Shaping a nanobody against human FAM136A

Our target is the human protein FAM136A. The site is a mostly helical surface, where valines, leucines and a methionine lie among glutamines and acidic side chains.

The target sequence is: AELQQLRVQEAVESMVKSLERENIRKMQGLMFRCSASCCEDSQASMKQVHQCIERCHVPLAQAQALVTSELEKFQDRLARCTMHCNDKAKDSIDAGSKELQVKQQLDSCVTKCVDDHMHLIPTMTKKMKEALLSIGK

The starting nanobody is: DVQLVESGGGLVQAGGSLRLSCAASGFTFSLFNMYWGRQAPGKGREWVSGIKRISGTTAYASSVKGRFTISRDNAKNTLYLQMNNLKPEDTALYYCARGGFFSPGGDYDYWGQGTQVTVSS

Predicted starting complex, target first:
């Protein structure tokens, strides 16, 4: 059934929540404190203050882009894996294989896609956390 | 539980505009492709527009391209459809749909109940 989708869906959702709580939120706090400091320079022009604030947003924007890119790659890779499973199943049906046998092979193929991608999540999470720390410096 | 609730439909004269909203709950909205479809009286369901998970890349049916704009606000778990220059043939029940987590596109696993849009001539 849909147990394999729920397994990987819940793992990814948990990872996203963890990255937000532990890394992104801290960077957002730093961005706001940096921005507030820009407003304290009474000698700066309005243009200089706006440019200062824009610079404060760069690290958070880079962090969000990193997380977005990695998540999109992961989900797209998983989607391609399961799509290949479906294509193989369709080919087998067109070649005359029995539907029950094809269904069992399809289920096994999708399970392997999910298992392989589930094993990538801890490494992907660690890679992202390390990259997020380096963005802050 | 997954829920998709549409709003913003109504009666509008040809050439008018409407903005539809779809409030999503029960799942992490940003991780799913989202779609608008419609069903006119006596016709089958028609795909209208889609917006990709995470990146927000958009696509449109040729019949609405240039007039309709799909967007999403992942912080508010809300999908939007801005409909401009409405025509009588746009009259339909408009519904939002969620793509499956595995799916690269085209397969929907949940649907809203829809909101009626009626365009008078």
């Amino acid at each position: 059934a849909e147990l394999q989708q729920l397994r990987v869906q819940e793992a990814v959702e948990s990872m996203v929540k963890s990255l937000e709580r532990e890394n992104i939120r801290k960077m957002q706090g730093l961005m706001f404190r940096c921005s507030a400091s820009c407003c304290e320079d009474s000698q700066a022009s309005m243009k200089q203050v706006h440019q200062c604030i824009e610079r404060c947003h760069v690290p958070l924007a880079q962090a969000q882009a990193l997380v977005t890119s990695e998540l999109e790659k992961f989900q797209d890779r998983l989607a391609r894996c399961t799509m290949h499973c479906n294509d193989k199943a369709k080919d087998s049906i067109d070649a005359g294989s029995k539907e029950l046998q094809v269904k069992q092979q399809l289920d096994s193929c999708v399970t392997k896609c999910v298992d392989d991608h589930m094993h990538l999540i801890p490494t992907m999470t660690k890679k992202m956390k390390e990259a997020l720390l380096s963005i802050g410096k | 539980d997954v829920q998709l609730v549409e709003s913003g439909g109504g009666l509008v004269q040809a050439g008018g505009s409407l903005r539809l909203s779809c409030a999503a709950s029960g799942f992490t909205f940003s991780l799913f492709n989202m779609y608008w479809g419609r069903q006119a009286p006596g016709k089958g369901r028609e795909w209208v527009s889609g917006i990709k998970r995470i990146s927000g890349t958009t696509a449109y049916a040729s019949s609405v391209k240039g007039r309709f704009t799909i967007s999403r606000d992942n912080a508010k778990n809300t999908l939007y459809l801005q409909m401009n220059n409405l025509k009588p043939e746009d009259t339909a029940l408009y519904y939002c749909a969620r793509g499956g987590f595995f799916s690269p596109g085209g397969d929907y696993d949940y649907w809203g109940q829809g909101t009626q849009v009626t365009v008078s001539s």

Residues are numbered sequentially along each chain, without an antibody numbering scheme. Every structure and every change in binding here is a computational prediction, and none has been observed in an experiment. Each mutant is built on the best design so far and compared with it.

We begin with R53G+S55D, in the nanobody's second binding loop, CDR2. Arg53 forms a salt bridge with target Asp76 and a hydrogen bond to the backbone of Gln75, while Ser55 hydrogen-bonds to target Glu72. This mutant is expected to be a far weaker binder, and it has no reliable pose. Glycine cannot make the salt bridge, and aspartate may be repelled by the acidic patch, but we cannot separate the two effects.

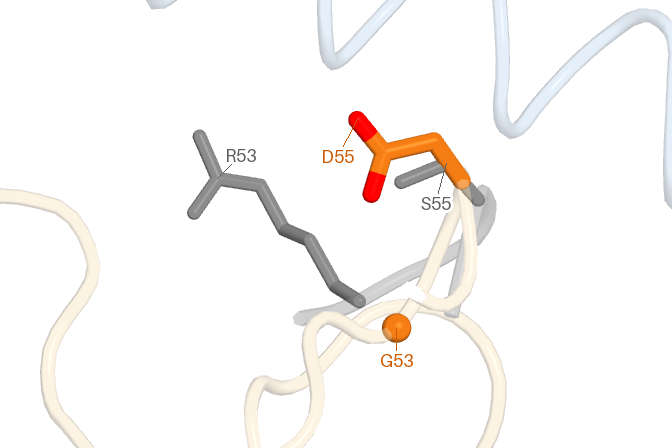
R53G+S55D, with the old binder laid onto the new pose, old side chains gray and new ones orange; target residues, blue in close-ups, are too distant to be drawn here. Dashes in these pictures mark polar contacts in a single prediction; only those that persist from model to model count as bonds in the text.

Next is I54G+F102L. Ile54 rests on target Thr68, Leu71 and Glu72, and Phe102, in CDR3, lies against target Gln4, Gln5, Val8, Leu78, Thr82, Val110 and Val114. The pair is expected to give a stronger binder, and both edits go forward. Gly54 only grazes the target, while Leu102 touches Gln5 and Leu78 and makes a backbone hydrogen bond to Thr82. Elsewhere, binder Leu31 reaches target Leu71, and the Ser55 backbone bonds to target Glu72. Less bulk may let the loops settle differently, though neither edit can yet take the credit.

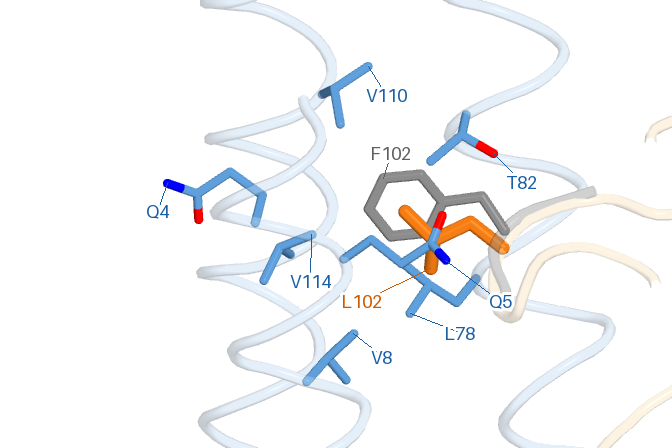
F102L among target Gln4, Gln5, Val8, Leu78, Thr82, Val110 and Val114.

P104I replaces a CDR3 proline that sits on target Ala79 and Met83. We expect a stronger binder, and this becomes the best design so far. Ile104 keeps both contacts and adds target Arg80. A branched, nonpolar side chain probably covers this stretch of helix better, and removing proline may also relax the loop.

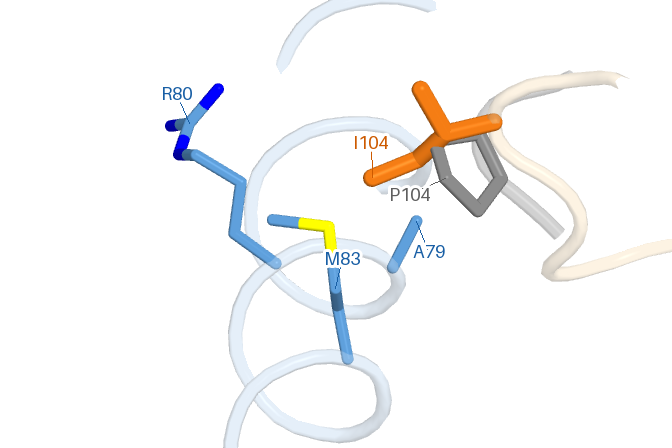
P104I beside target Ala79, Arg80 and Met83.

T28Y takes us to CDR1, where Thr28 lies against target Glu13 and hydrogen-bonds to it through both backbone and side chain. The result is expected to be a much weaker binder. The nanobody shifts, Tyr28 lands on target Val16, Val67 and Leu71, and binder Leu31 leaves target Val12, Glu13 and Val16. The ring seems not to fit where threonine sat.

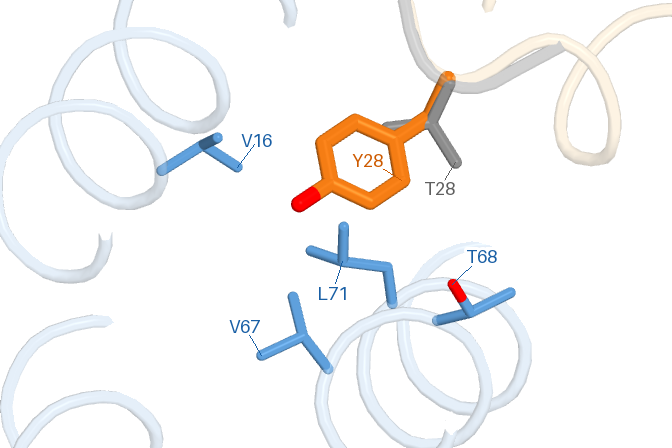
T28Y near target Val16, Val67, Thr68 and Leu71, with the old binder laid onto the new pose.

Now consider L31Y+F101L. Leu31 touches target Val12, Glu13, Val16, Leu71 and Gln75, and Phe101 touches target Val8, Gln9, Val12 and Gln75. Both also bond to Gln75 through their backbones. A far weaker binder is expected, with no dependable placement on the target. The two original residues share a patch around Val12, so enlarging one and shrinking the other may spoil a close fit. Either edit could be responsible.

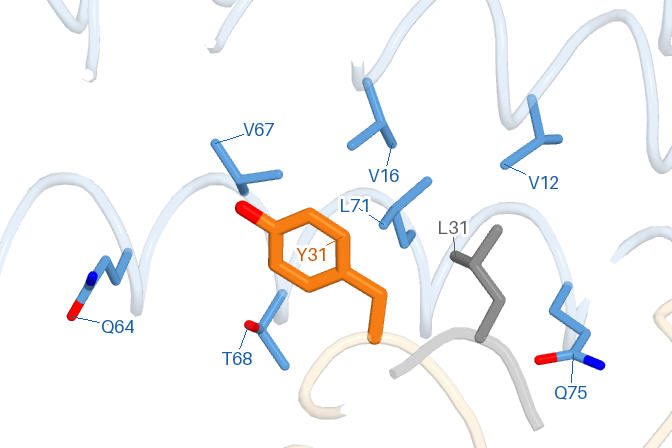
L31Y with target residues including Val12, Val16, Leu71 and Gln75.

T28H+G54H puts histidine in place of both the threonine bonded to target Glu13 and the glycine that skims target Thr68 and Glu72. This mutant is expected to be a much weaker binder. In a shifted pose, His28 meets target Val16, Thr68 and Leu71, and His54 hydrogen-bonds to target Asp76. Binder Leu31 again loses target Val12, Glu13 and Val16. The resemblance to T28Y points toward position 28, without clearing His54.

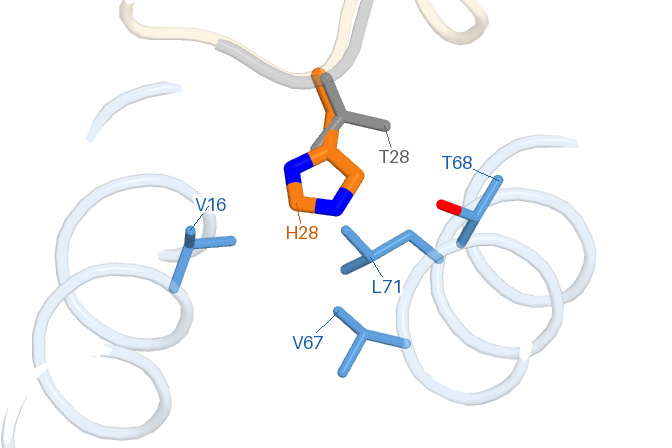
T28H near target Val16, Val67, Thr68 and Leu71, with the old binder superimposed on the new pose.

G54L+I104W changes that same glycine, together with the isoleucine on target Ala79, Arg80 and Met83. We expect a binder of about equal strength, so neither edit is kept. Leu54 contacts target Thr68, Leu71 and Glu72, and Trp104 adds target Asp76. Meanwhile, binder Arg53 loses a hydrogen bond to target Gln75, and Ser55 loses its backbone bond to target Glu72. The added packing may be offset by those lost bonds.

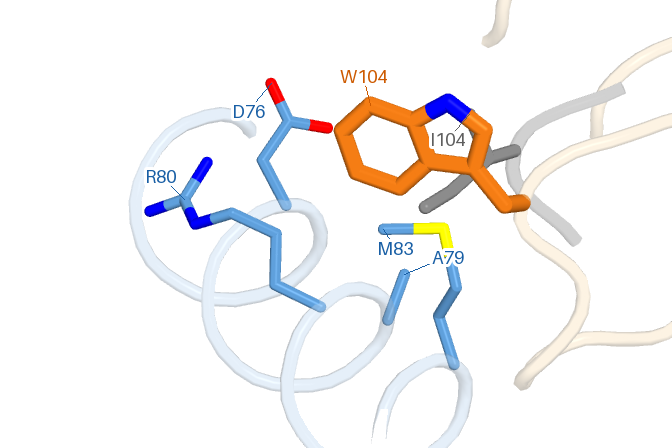
I104W beside target Asp76, Ala79, Arg80 and Met83.

L102F restores the original phenylalanine where leucine now touches target Gln5 and Leu78. This is expected to be a slightly stronger binder, and we carry it forward. The ring also reaches target Val8, Thr82, Val110 and Val114, probably filling this largely nonpolar pocket more completely. That suggests the earlier gain from I54G+F102L came from the glycine.

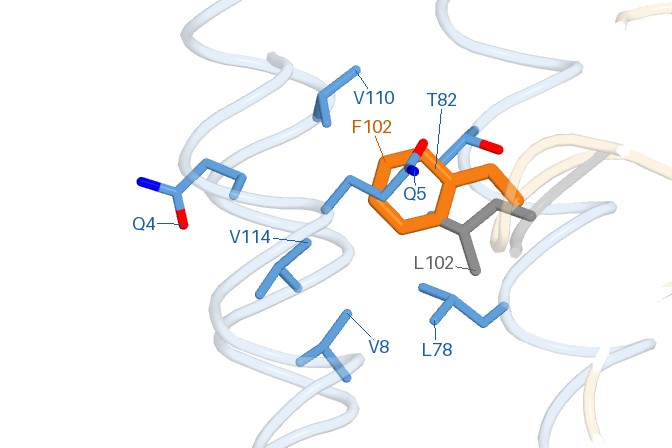
L102F among target Gln4, Gln5, Val8, Leu78, Thr82, Val110 and Val114.

R53K swaps one positive side chain for another. At this point Arg53 lies along target Gln75, hydrogen-bonds to its backbone and side chain, and pairs with target Asp76. The lysine mutant is expected to be a far weaker binder and cannot be placed with confidence. Charge alone is apparently insufficient. Arginine's flat guanidinium group can donate hydrogen bonds across a span that lysine's single amino group cannot cover.

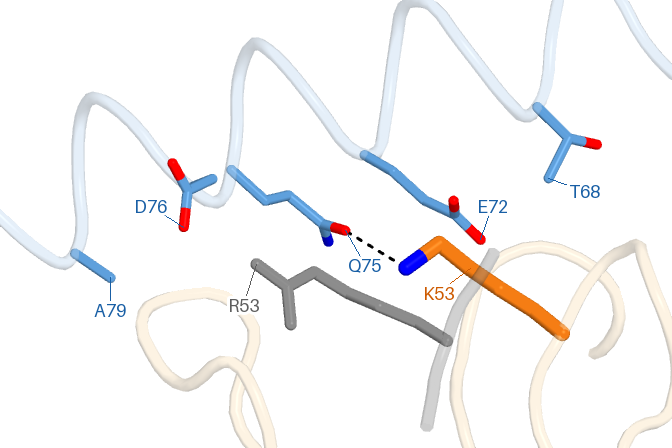
R53K with target Thr68, Glu72, Gln75, Asp76 and Ala79.

With R53G alone, we remove the side chain that engages target Gln75 and Asp76. The expectation is a much weaker binder, with no settled pose. Losing arginine is therefore enough to cause a drop like that of R53G+S55D, presumably because its polar contacts anchor CDR2.

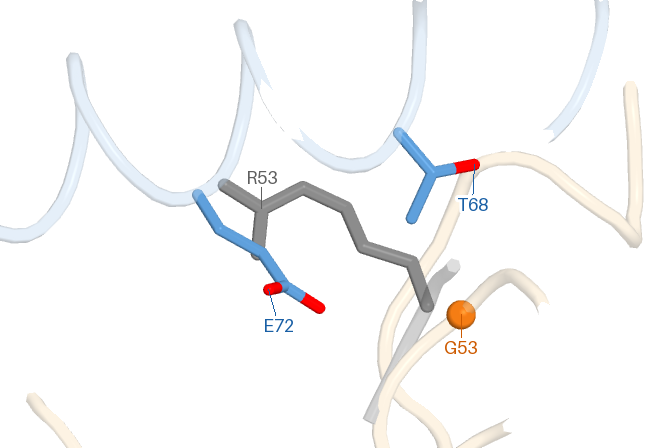
R53G near target Thr68 and Glu72, with the old binder laid onto the new pose.

T28K puts a positive charge where threonine touches target Glu13 and bonds to it through the backbone. We expect a far weaker binder, and no trustworthy pose emerges. Lysine could in principle pair with glutamate, but tyrosine, histidine and lysine are all larger than threonine, so a compact shape may matter more here than a complementary charge.

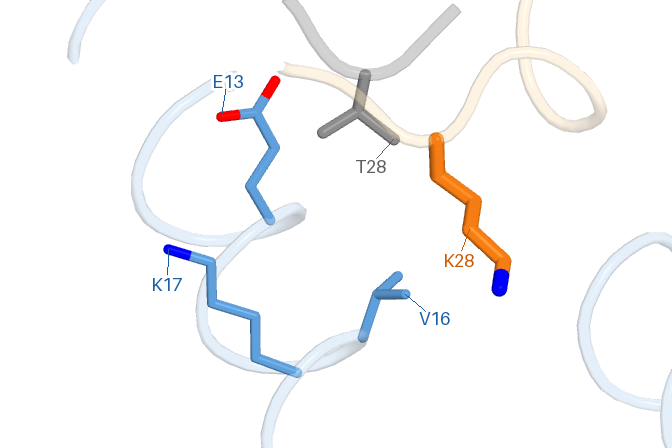
T28K beside target Glu13, Val16 and Lys17.

R53H offers an imidazole ring in place of the arginine bonded to target Gln75 and Asp76. It is expected to be a much weaker binder, and its position on the target is uncertain. Histidine is shorter and mostly uncharged at neutral pH. Taken with lysine and glycine, it suggests that this spot needs arginine's reach, charge and bonding geometry together.

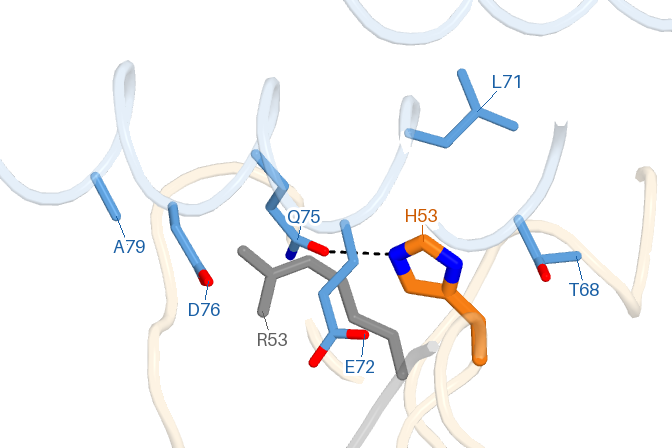
R53H with target residues including Glu72, Gln75 and Asp76.

In L31F+G54I, we replace the leucine on target Val12, Glu13, Val16 and Gln75, and the glycine beside target Thr68 and Glu72. A far weaker binder is expected, without a convincing pose. The starting design accommodates Ile54, so suspicion falls mainly on Phe31. Both mutants with a ring at position 31 fare badly, although each carries a second edit.

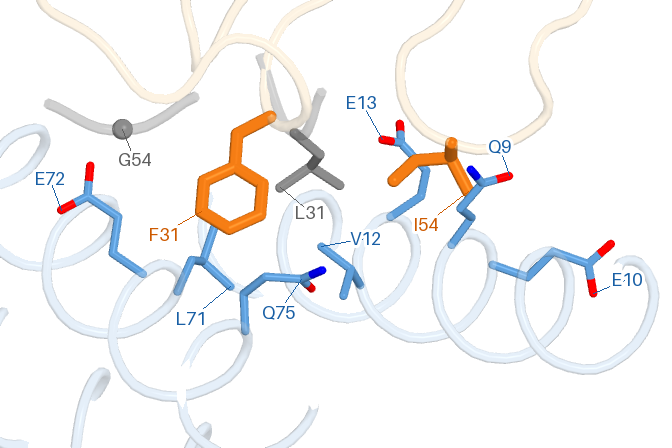
L31F+G54I with target residues including Val12, Glu13, Leu71, Glu72 and Gln75.

F102Y adds a hydroxyl to the ring lying among target Gln5, Val8, Leu78, Thr82, Val110 and Val114. This mutant is expected to be a weaker binder. Tyr102 hydrogen-bonds to the backbone of target Ala1 and touches Ala79, but loses Val110 and Val114. Binder Leu31 and Arg53 also give up some contacts. The likely explanation is that a polar hydroxyl is costly to bury against valines, so the ring sits differently.

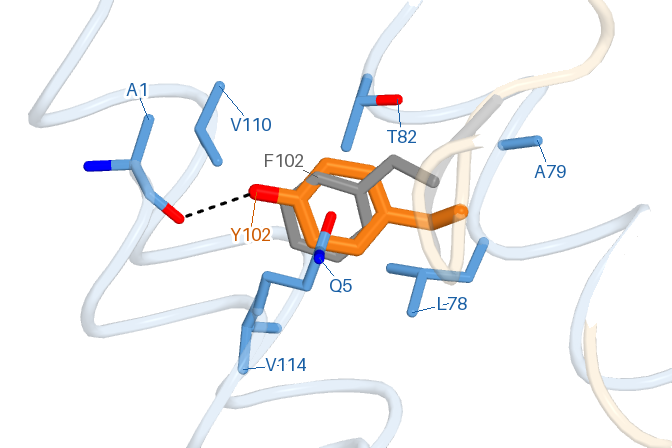
F102Y among target Ala1, Gln5, Leu78, Ala79, Thr82, Val110 and Val114.

S55I changes the serine whose backbone and hydroxyl both hydrogen-bond to target Glu72. Here we expect a weaker binder. Ile55 makes neither bond and only brushes target Thr68 and Glu72. It appears to give up a good polar match while gaining almost no packing in return.

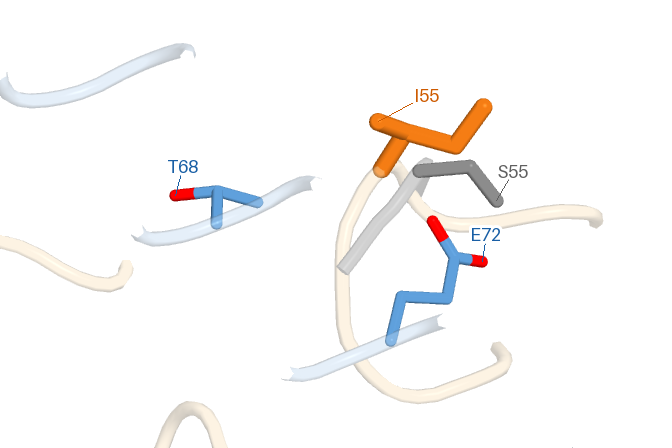
S55I beside target Thr68 and Glu72.

I104F puts an aromatic ring where isoleucine now rests on target Ala79 and Met83. The mutant is expected to be a weaker binder. Phe104 keeps Met83 but leaves Ala79 for target Thr82 and Asn86, and binder Leu31 loses target Glu13 and Val16. Size alone is an unlikely explanation, since the larger tryptophan is tolerated alongside G54L. Tryptophan stays on Ala79, so placement may be the difference.

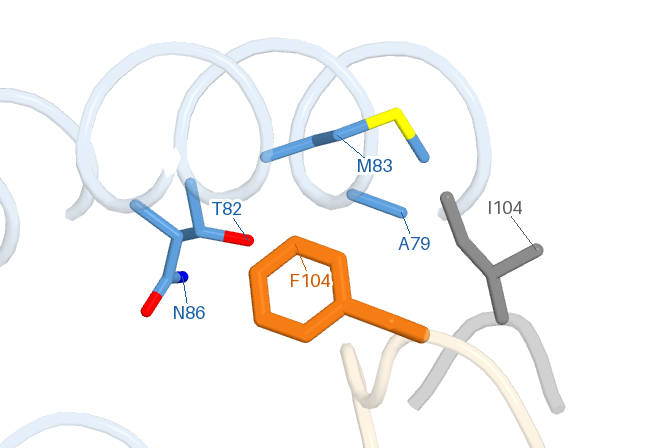
I104F near target Ala79, Thr82, Met83 and Asn86, with the old binder superimposed on the new pose.

F102K+S103L changes the phenylalanine in the pocket lined by target Val8, Leu78, Val110 and Val114, along with a neighboring serine that has no lasting target contact. We expect a far weaker binder, and no pose can be assigned reliably. Putting a charge into a nonpolar pocket is the probable cause, though Leu103 is not tested alone.

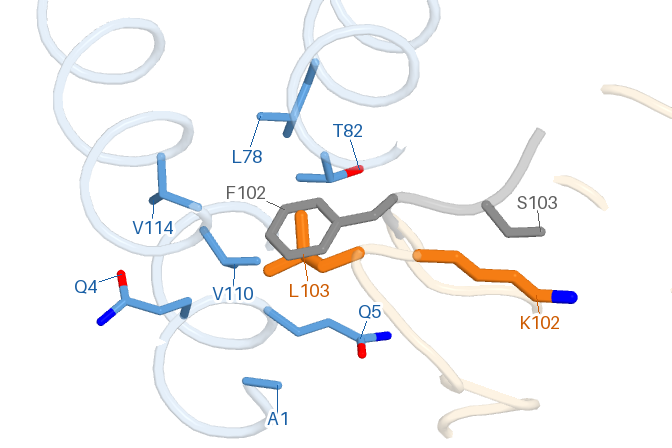
F102K+S103L with target residues including Gln5, Leu78, Thr82, Val110 and Val114.

The best design overall is thus the one produced by L102F, which differs from the start only by I54G+P104I. It is expected to be a far stronger binder than the starting nanobody, and its modelled interface carries moderate confidence.

Its sequence is: DVQLVESGGGLVQAGGSLRLSCAASGFTFSLFNMYWGRQAPGKGREWVSGIKRGSGTTAYASSVKGRFTISRDNAKNTLYLQMNNLKPEDTALYYCARGGFFSIGGDYDYWGQGTQVTVSS

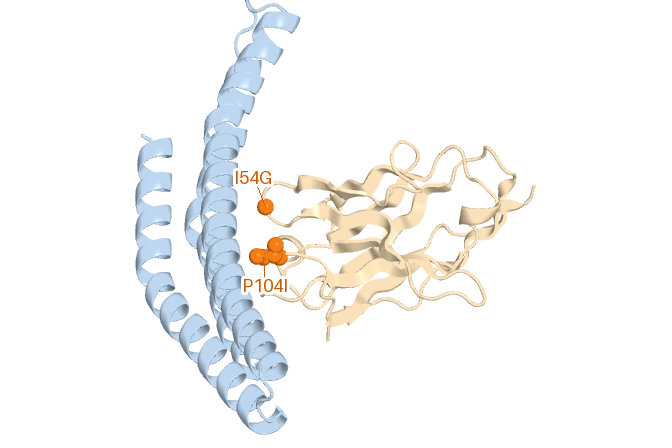
The whole final complex, with the target pale blue, the binder pale orange and the side chains changed by I54G+P104I shown as orange spheres.

So what does this target want from a binder? At target Glu72, Gln75 and Asp76, the predictions favor specific polar partners: arginine at binder position 53 and a small hydrogen-bonding serine at 55, supported by salt bridges from Lys52, which is never varied. At 54 they appear to favor glycine, even though it hardly contacts the target. On the nonpolar surfaces, they favor Phe102 reaching target Val110 and Val114, with leucine slightly behind, and Ile104 over target Ala79 and Met83. They also favor keeping compact Thr28 against target Glu13, and Leu31 and Phe101 around target Val12, although the evidence for those two comes only from paired edits.

The predictions argue against replacing Arg53, enlarging Thr28, and placing polar or charged groups at 102, isoleucine at 55, phenylalanine at 104 or, probably, a ring at 31. On this surface, they tend to favor added packing when the existing hydrogen bonds in CDR2 and the seating of CDR1 stay intact.